The starting design was a nanobody directed at a phage gp6-like head-tail connector protein from Oceanobacillus.

Target sequence: MLSLVKQFLRLDEHYEHDDELLKHLIATAQDYLKNATGQEFDKEKHIHKQIVILLVTSWYENRNTAIAQELDRTLTSMLLQAGLIKNE

Starting nanobody: QVQLVESGGGLVQAGGSLRLSCTASGRTSSIYSMAWFRQAPGKEREFLATVLWSNDEEYYMDSVKGRFTISRDKGKNTVYLQMDSLKPEDTAVYYCTAYAASPYQSQYWGQGTQVTVSS

In silico complex, binder last:
Amino acid sequence: MLSLVKQFLRLDEHYEHDDELLKHLIATAQDYLKNATGQEFDKEKHIHKQIVILLVTSWYENRNTAIAQELDRTLTSMLLQAGLIKNE
Amino acid sequence: QVQLVESGGGLVQAGGSLRLSCTASGRTSSIYSMAWFRQAPGKEREFLATVLWSNDEEYYMDSVKGRFTISRDKGKNTVYLQMDSLKPEDTAVYYCTAYAASPYQSQYWGQGTQVTVSS
């Protein structure tokens, strides 16, 4: 997952400064998936990979703001479609 | 929602130690990890350390490994940062953050606590 996340963020593979941050964010997103859906992360499921990537990229790109960012509309739709959150 | 309150910052001489605390309140069952960042004036916010709620796995920025230790108290929804062998370059505002997945907000920040290390 780390290599794939770096590709999505357009980070050079040799840029290792944020590797520990990215590993932690990946693990956190995978824990979210497990606890919200009961499903273990499955690297063969595109929806699982997309959810992890979107969470990690949202957290990574907004790390410099003092104000939390809302999840974008696309990520919210994917979480609903995958059964991770409920529309109330 | 989740509210985070940091404490324990202050002025310390080089070589000294501080212990920071961050307590989460509100909808804390949605938290999957908590982390410490810091920001010196004019710099990007820098990741320091994190602990995962599910398995207590810890991640550290290489520059603080061996000097800083993250820990937590599950019963109080509190995370700690023990900072030893402090250096003037550790001077910054230290922020606690929590990662959660709600429909509308995935990350929460505290207001920060100032740490100043004098030579």
């Amino acid at each position: 997952m780390l290599s794939l996340v770096k590709q999505f963020l357009r980070l050079d593979e040799h840029y290792e400064h944020d590797d520990e941050l990215l590993k932690h964010l990946i693990a956190t997103a995978q824990d979210y998936l497990k606890n919200a859906t009961g499903q273990e992360f499955d690297k063969e499921k595109h929806i699982h990979k997309q959810i992890v990537i979107l969470l990690v990229t949202s957290w990574y790109e907004n790390r410099n703001t003092a104000i939390a960012q809302e999840l974008d509309r696309t990520l919210t739709s994917m979480l609903l479609q995958a059964g991770l959150i409920k529309n109330e | 929602q989740v509210q985070l309150v940091e404490s324990g910052g202050g002025l310390v001489q080089a070589g000294g130690s501080l212990r920071l605390s961050c307590t989460a309140s509100g909808r804390t069952s949605s938290i999957y990890s908590m982390a410490w960042f810091r920001q010196a004036p004019g710099k990007e916010r820098e990741f320091l350390a994190t602990v995962l709620w599910s398995n207590d796995e810890e991640y550290y920025m290489d520059s603080v490994k061996g000097r800083f230790t993250i820990s937590r108290d599950k019963g109080k929804n509190t995370v700690y940062l023990q900072m030893d062998s402090l250096k003037p370059e550790d001077t910054a505002v230290y922020y606690c953050t929590a990662y959660a997945a709600s429909p509308y907000q995935s990350q929460y920040w505290g207001q920060g606590t100032q740490v100043t290390v004098s030579s």

Every structure and binding effect described here is a computational prediction, not a measurement. Residues are numbered sequentially along each chain, without an antibody numbering scheme.

The nanobody's CDR1 and CDR2 lay along the target helix bearing His24, Thr28 and Asp31, while CDR3 reached target Trp59. The framework also took part, meeting target Glu20, Leu21 and the loop around Asn64. This design was the first lead, and each trial modified the current lead.

## Trial 1: Tyr59Gly

Binder Tyr59, in CDR2, rested against target Lys23 and His24. Against the current lead, the Tyr59Gly variant roughly tied on predicted affinity. Glycine only grazed target Glu20, and binder Phe47 and Tyr99 lost contact with His24. A new hydrogen bond from binder Ser33 to that histidine may have compensated.

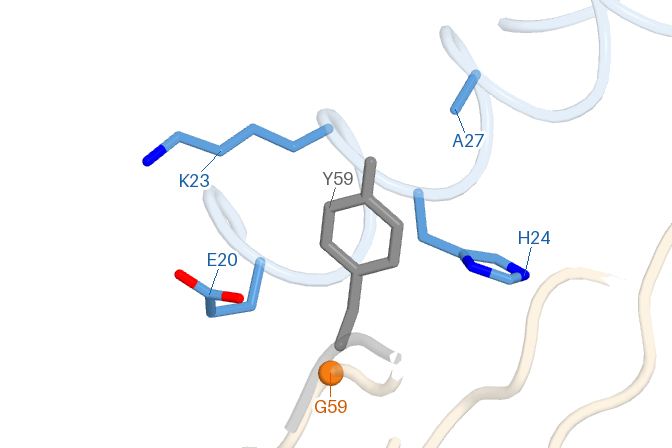
Tyr59Gly near target Lys23 and His24, with the old side chain gray, the new one orange and target residues blue. Throughout, dashed lines are the polar contacts of just the one model drawn; the description keeps to bonds found in a majority of the models.

## Trial 2: Tyr59Met

The same tyrosine, beside target Lys23 and His24, became methionine. Predicted binding deteriorated, and the variant could not be placed reliably. Since glycine had been tolerated, loss of the ring alone did not explain this.

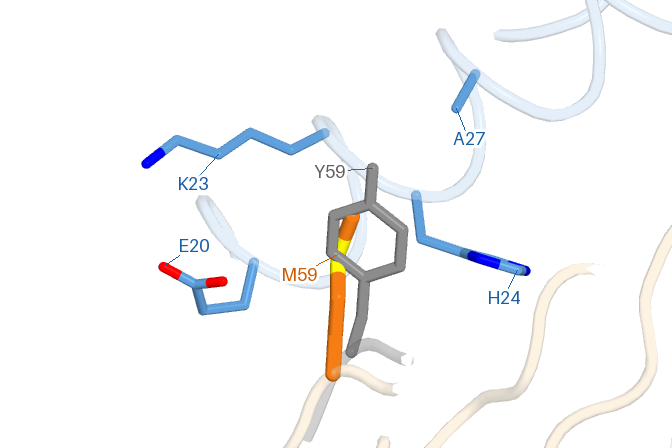
Tyr59Met near target Lys23 and His24.

## Trial 3: Ala35Ser + Tyr99Phe

Binder Ala35, in CDR1, grazed target His24, while CDR3's Tyr99 lay against target His24, Leu25, Thr28 and Trp59. For the double variant, computed affinity declined, and the binding geometry was uncertain. One mutation added a hydroxyl and the other removed one; their effects could not be separated.

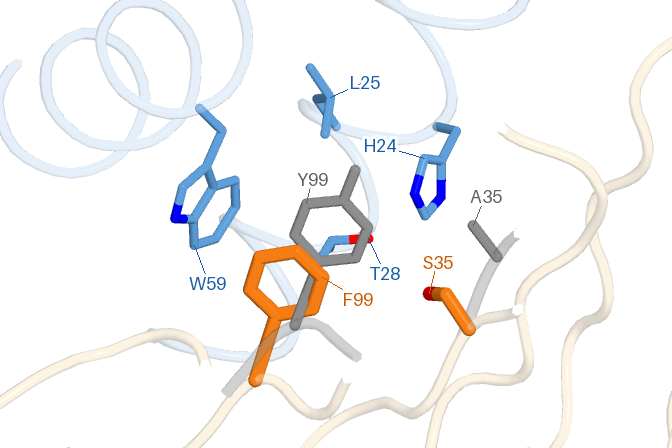
Ala35Ser + Tyr99Phe with target His24, Leu25, Thr28 and Trp59.

## Trial 4: Ser106Met

Binder Ser106, in CDR3, hydrogen-bonded to target Trp59 and touched Leu71. With methionine there, predicted affinity fell, and no dependable arrangement emerged. The long, flexible side chain may have fitted poorly while supplying no replacement for the hydroxyl.

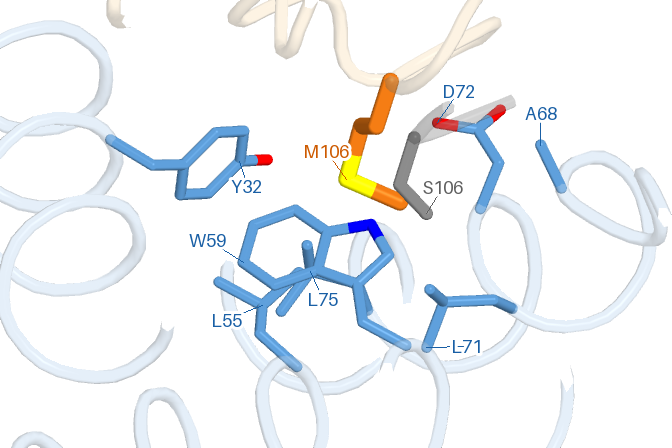
Ser106Met near target Trp59 and Leu71.

## Trial 5: Tyr99Asp

Aspartate replaced the binder tyrosine that spanned target His24, Leu25, Thr28 and Trp59. The complex was predicted to form less readily, and its structure was unclear. A short, charged group was probably ill suited to this partly hydrophobic surface.

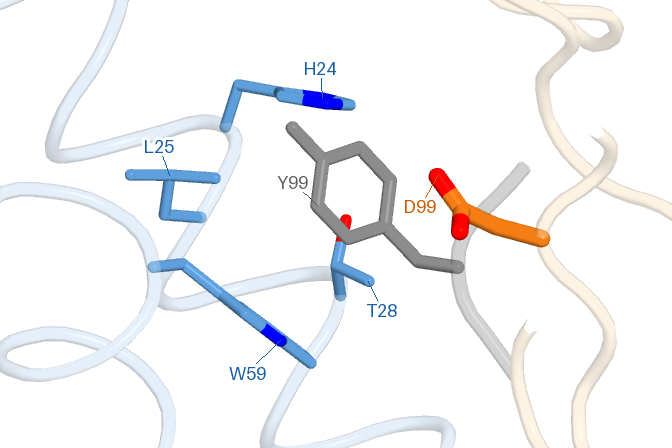
Tyr99Asp with target His24, Leu25, Thr28 and Trp59.

## Trial 6: Tyr99Thr + Tyr104Met

This pair changed binder Tyr99, between the target's His24 helix and Trp59, and CDR3's Tyr104, which brushed target Gln69, Glu70 and Leu71. The predictions made it a looser binder, without a trustworthy placement. Every variant lacking Tyr99 had fared worse, suggesting that it mattered, although Tyr104Met could have contributed here.

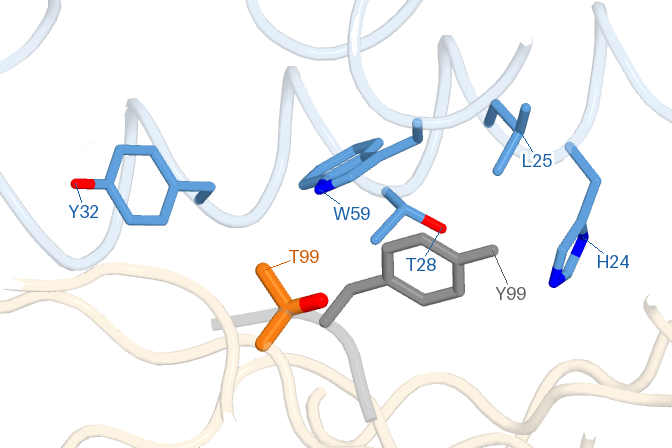
Tyr99Thr near target His24, Thr28 and Trp59.

## Trial 7: Tyr32Phe

Binder Tyr32, in CDR1, contacted target Asp31, Tyr32 and Asn35. The phenylalanine variant about matched the current lead in predicted affinity. It kept those contacts and added target Thr28, so the hydroxyl appeared dispensable.

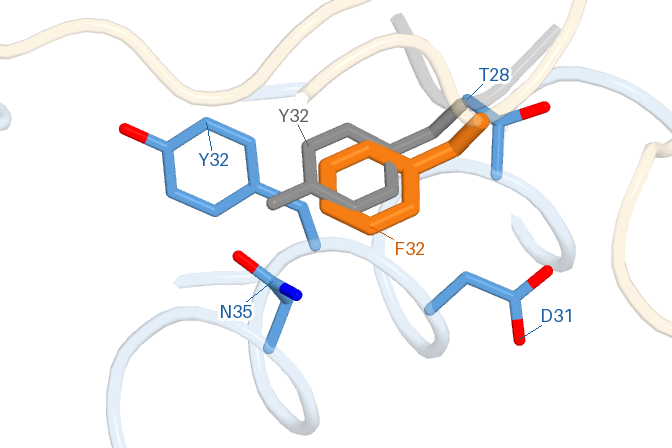
Tyr32Phe with target Thr28, Asp31, Tyr32 and Asn35.

## Trial 8: Ala35Asn

Binder Ala35, in slight contact with target His24, became asparagine. Modelled binding deteriorated, and the docking was uncertain. A larger polar group may have crowded this spot or disturbed the nanobody itself.

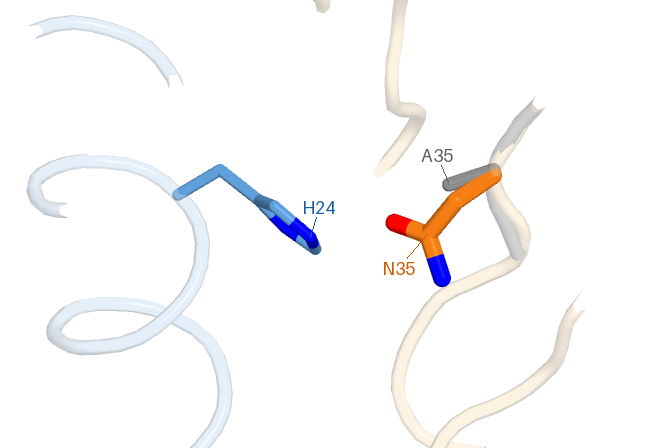
Ala35Asn laid onto the earlier design's pose, beside target His24.

## Trial 9: Tyr59Ser

Serine replaced the binder ring lying against target Lys23 and His24. Computed affinity held about steady. As with glycine, binder Phe47 and Tyr99 left target His24 while Ser33 bonded to it, and binder Gln105 also gained a backbone hydrogen bond to target Asp72. Very small residues seemed to permit a compensating adjustment.

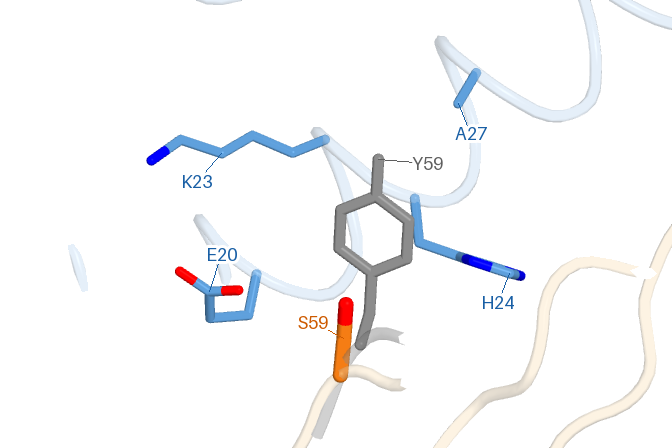
Tyr59Ser near target Glu20, Lys23 and His24.

## Trial 10: Ser106Gly

This mutation removed the binder side chain next to target Trp59 and Leu71. Predicted affinity fell, leaving the complex poorly defined. Glycine may have sacrificed contact with the tryptophan and made CDR3 more flexible.

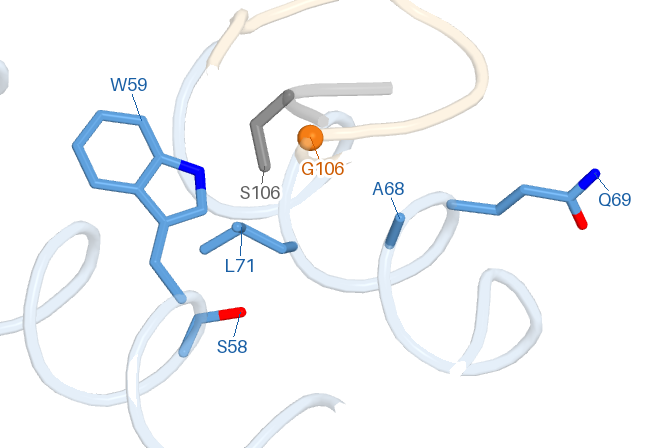
Ser106Gly near target Trp59 and Leu71.

## Trial 11: Tyr104Glu

Binder Tyr104 only skimmed target Gln69, Glu70 and Leu71. With glutamate there, the complex was predicted to form more readily, and the variant became the current lead. Glu104 merely brushed Gln69, so the contacts did not explain the gain.

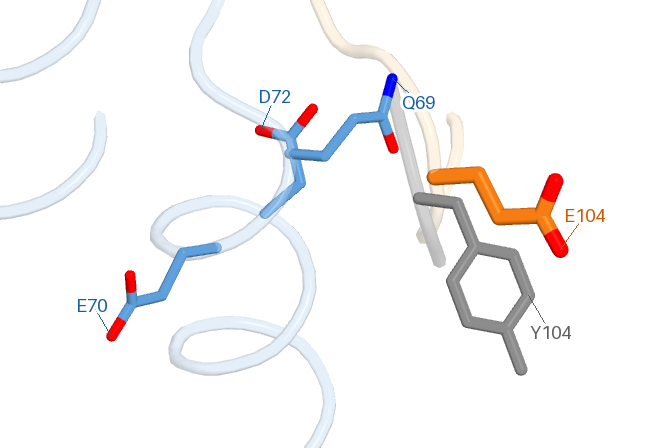
Tyr104Glu near target Gln69, Glu70 and Asp72.

## Trial 12: Leu52Gln

Binder Leu52, in CDR2, sat against target Ala27. Glutamine gave a looser binder in the predictions, with no reliable orientation. Its neutral amide may have weakened the nonpolar contact without securing a strong interaction in return.

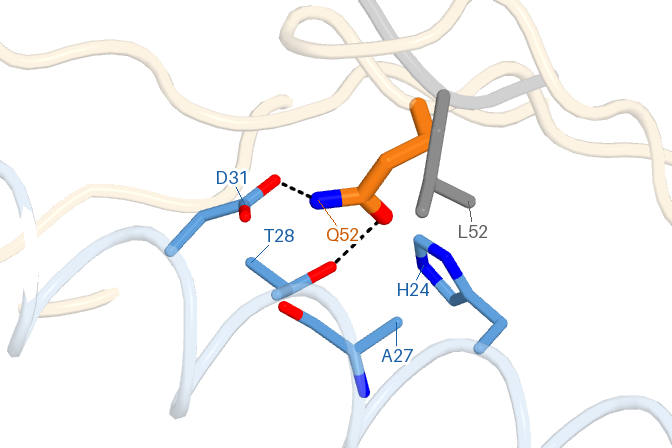
Leu52Gln near target Ala27 and Asp31.

## Trial 13: Tyr32Lys + Ser106Asp

Binder Tyr32 met target Asp31, Tyr32 and Asn35, and binder Ser106 hydrogen-bonded to target Trp59. Against the current lead, the variant lost heavily on predicted affinity and could not be positioned with confidence. Both mutations put charges beside aromatic target residues, where shedding water could be costly, but neither was tested alone.

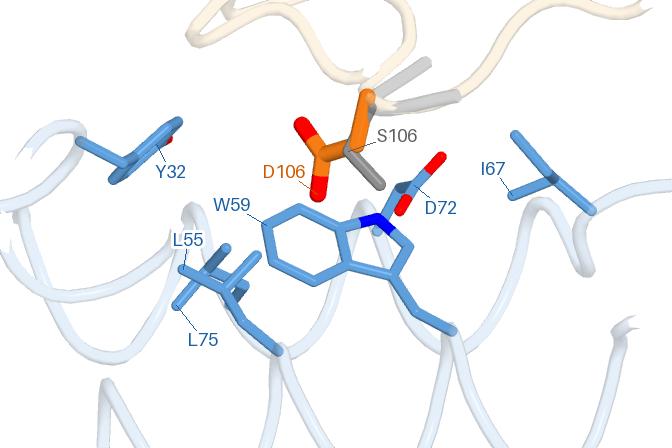
Ser106Asp laid onto the earlier design's pose, near target Trp59 and Asp72.

## Trial 14: Thr50Ser

Binder Thr50, in CDR2, touched target His24. Predicted binding improved with serine, and this variant became the current lead. Ser50 kept the contact and added a hydrogen bond to the histidine, perhaps because losing the methyl group let the hydroxyl orient better.

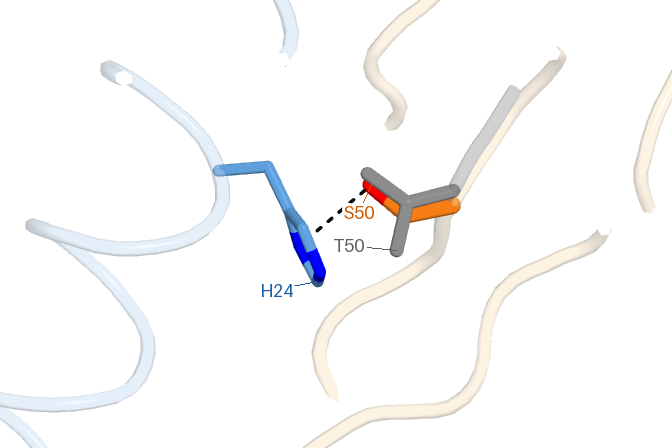
Thr50Ser beside target His24.

## Trial 15: Ser50Gly + Gln107Leu

Binder Ser50 bonded to target His24, while CDR3's Gln107 leaned on target Trp59 and hydrogen-bonded to Gln69. Computed affinity stayed comparable, and the lead was retained. Both new residues made only faint contact. However, binder Ser33 gained a hydrogen bond to target His24 and binder Leu52 reached target Thr28, possibly offsetting the losses.

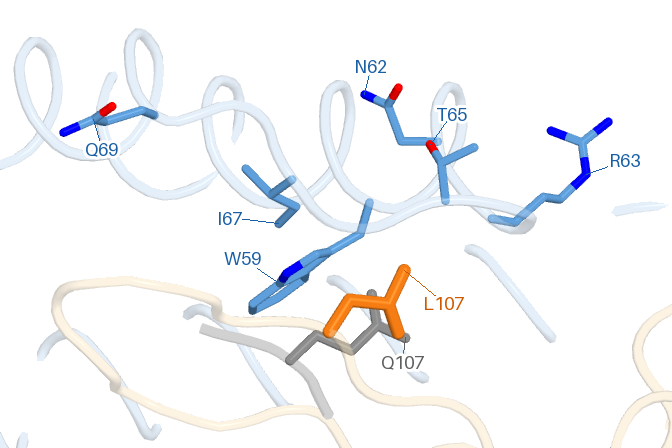
Gln107Leu near target Trp59, Asn62, Thr65 and Gln69.

## Trial 16: Leu52Arg + Tyr59Trp

Binder Leu52 touched target Ala27, and binder Tyr59 covered target Lys23, His24 and Ala27. Predicted affinity rose, and both mutations entered the current lead. Arg52 kept the alanine contact and formed a salt bridge with target Asp31, while binder Trp59 laid a larger ring over the tyrosine's partners. The binding pose also shifted, and binder Ser106 gained a hydrogen bond to target Asp72. Either mutation, or both, could have been responsible.

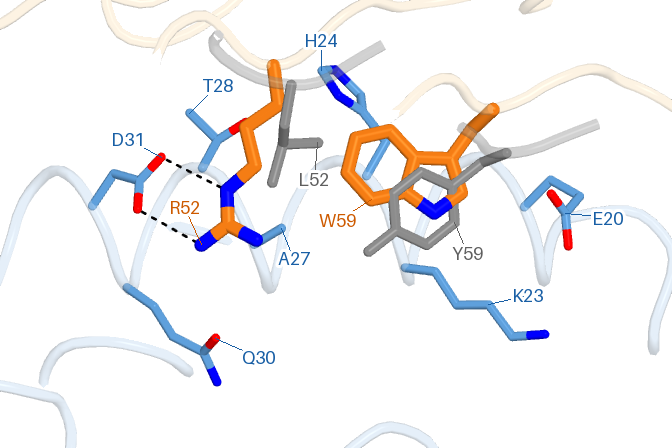
Leu52Arg + Tyr59Trp with target Lys23, His24, Ala27 and Asp31.

## Trial 17: Ser102His

Binder Ser102, in CDR3, lay just within reach of target Thr76 and Ile85. With histidine there, the complex was predicted to form about as readily. His102 only grazed target Tyr32, suggesting that this side chain contributed little.

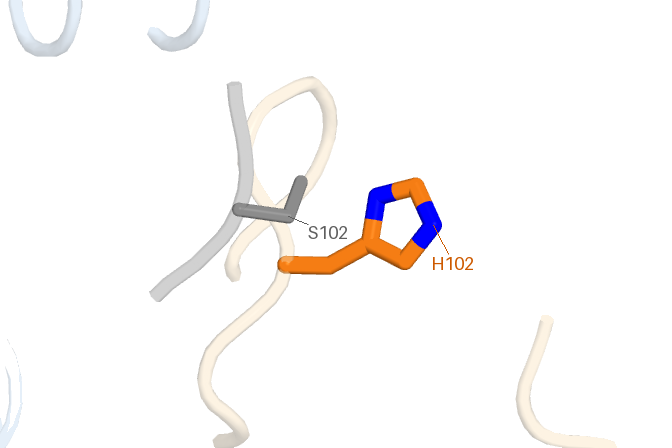
Ser102His, with no target residue close enough to be drawn.

## Trial 18: Ser106Leu

Binder Ser106 now hydrogen-bonded to target Trp59 and Asp72. Leucine left the binder neither clearly tighter nor looser in the predictions, and was not kept. It nestled against target Trp59 and Leu71, and its backbone bonded to that of target Gln69. These contacts may have repaid the lost bonds. Methionine had fared worse, but differed in shape and was tried in an earlier lead.

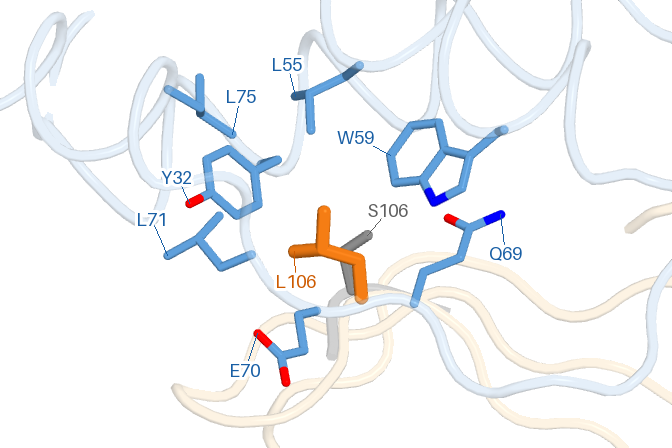
Ser106Leu near target Trp59, Gln69 and Leu71.

## Trial 19: Tyr32Leu

Binder Tyr32 lay against target Asp31 and Tyr32 and now hydrogen-bonded to Asn35. The leucine variant won on predicted affinity and became the current lead. Leu32 contacted target Thr28, Asp31 and Tyr32. Binder Ala101 reached target Asn35, and binder Ser102 gained a backbone hydrogen bond to target Tyr32. Phenylalanine had also reached Thr28 without benefit, so leucine may instead have helped by leaving room for CDR3.

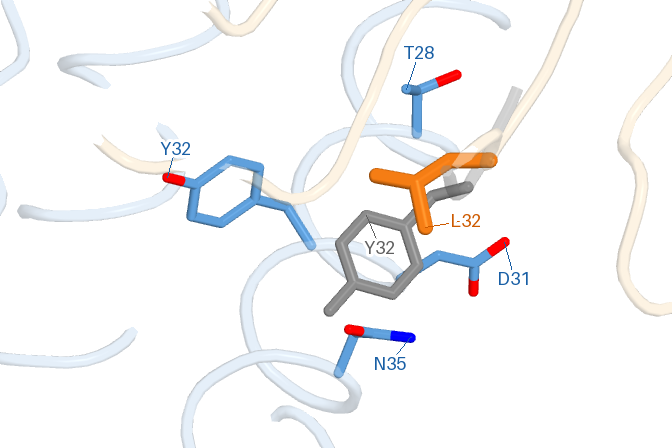
Tyr32Leu with target Thr28, Asp31, Tyr32 and Asn35.

## The final design

The best design overall carried Tyr32Leu + Thr50Ser + Leu52Arg + Tyr59Trp + Tyr104Glu. It was predicted to bind far better than the start, although confidence in its interface was only moderate.

Final nanobody: QVQLVESGGGLVQAGGSLRLSCTASGRTSSILSMAWFRQAPGKEREFLASVRWSNDEEWYMDSVKGRFTISRDKGKNTVYLQMDSLKPEDTAVYYCTAYAASPEQSQYWGQGTQVTVSS

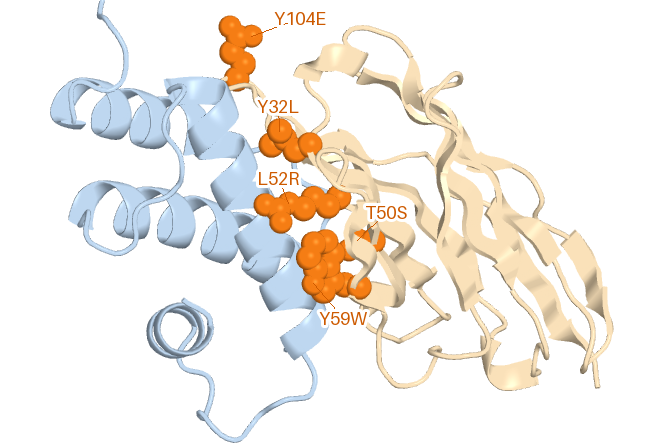
The final complex, with the target pale blue, the binder pale orange and side chains that differ from the start as orange spheres.

## What the target wants from a binder

The predictions favored a binder that covered the target helix from Glu20 to Asn35 and also engaged target Trp59. Binder Tyr99 linked these surfaces, and Ser106 and Gln107 added contact with the tryptophan. Framework Phe47 met the helix, while Glu44, Arg45 and Trp109 held the target loop around Asn64 and Ala66.

Along the helix, the predictions favored a compact hydrophobic residue at binder position 32 and a small hydroxyl at 50, facing target His24. Binder Ser33 and Ser54 supplied hydrogen bonds to target Thr28 and Asp31. Arginine at binder position 52, reaching Asp31, was favored as a pair with tryptophan at 59. Position 106 accepted serine or leucine, and glutamate was preferred to tyrosine at the peripheral position 104, for unclear reasons.

The predictions argued against replacing binder Tyr99 or enlarging Ala35, and against glutamine at 52, methionine at 59, and methionine or glycine at 106. Least favored was the combination of lysine at 32 and aspartate at 106, which placed charges beside the target's aromatic side chains.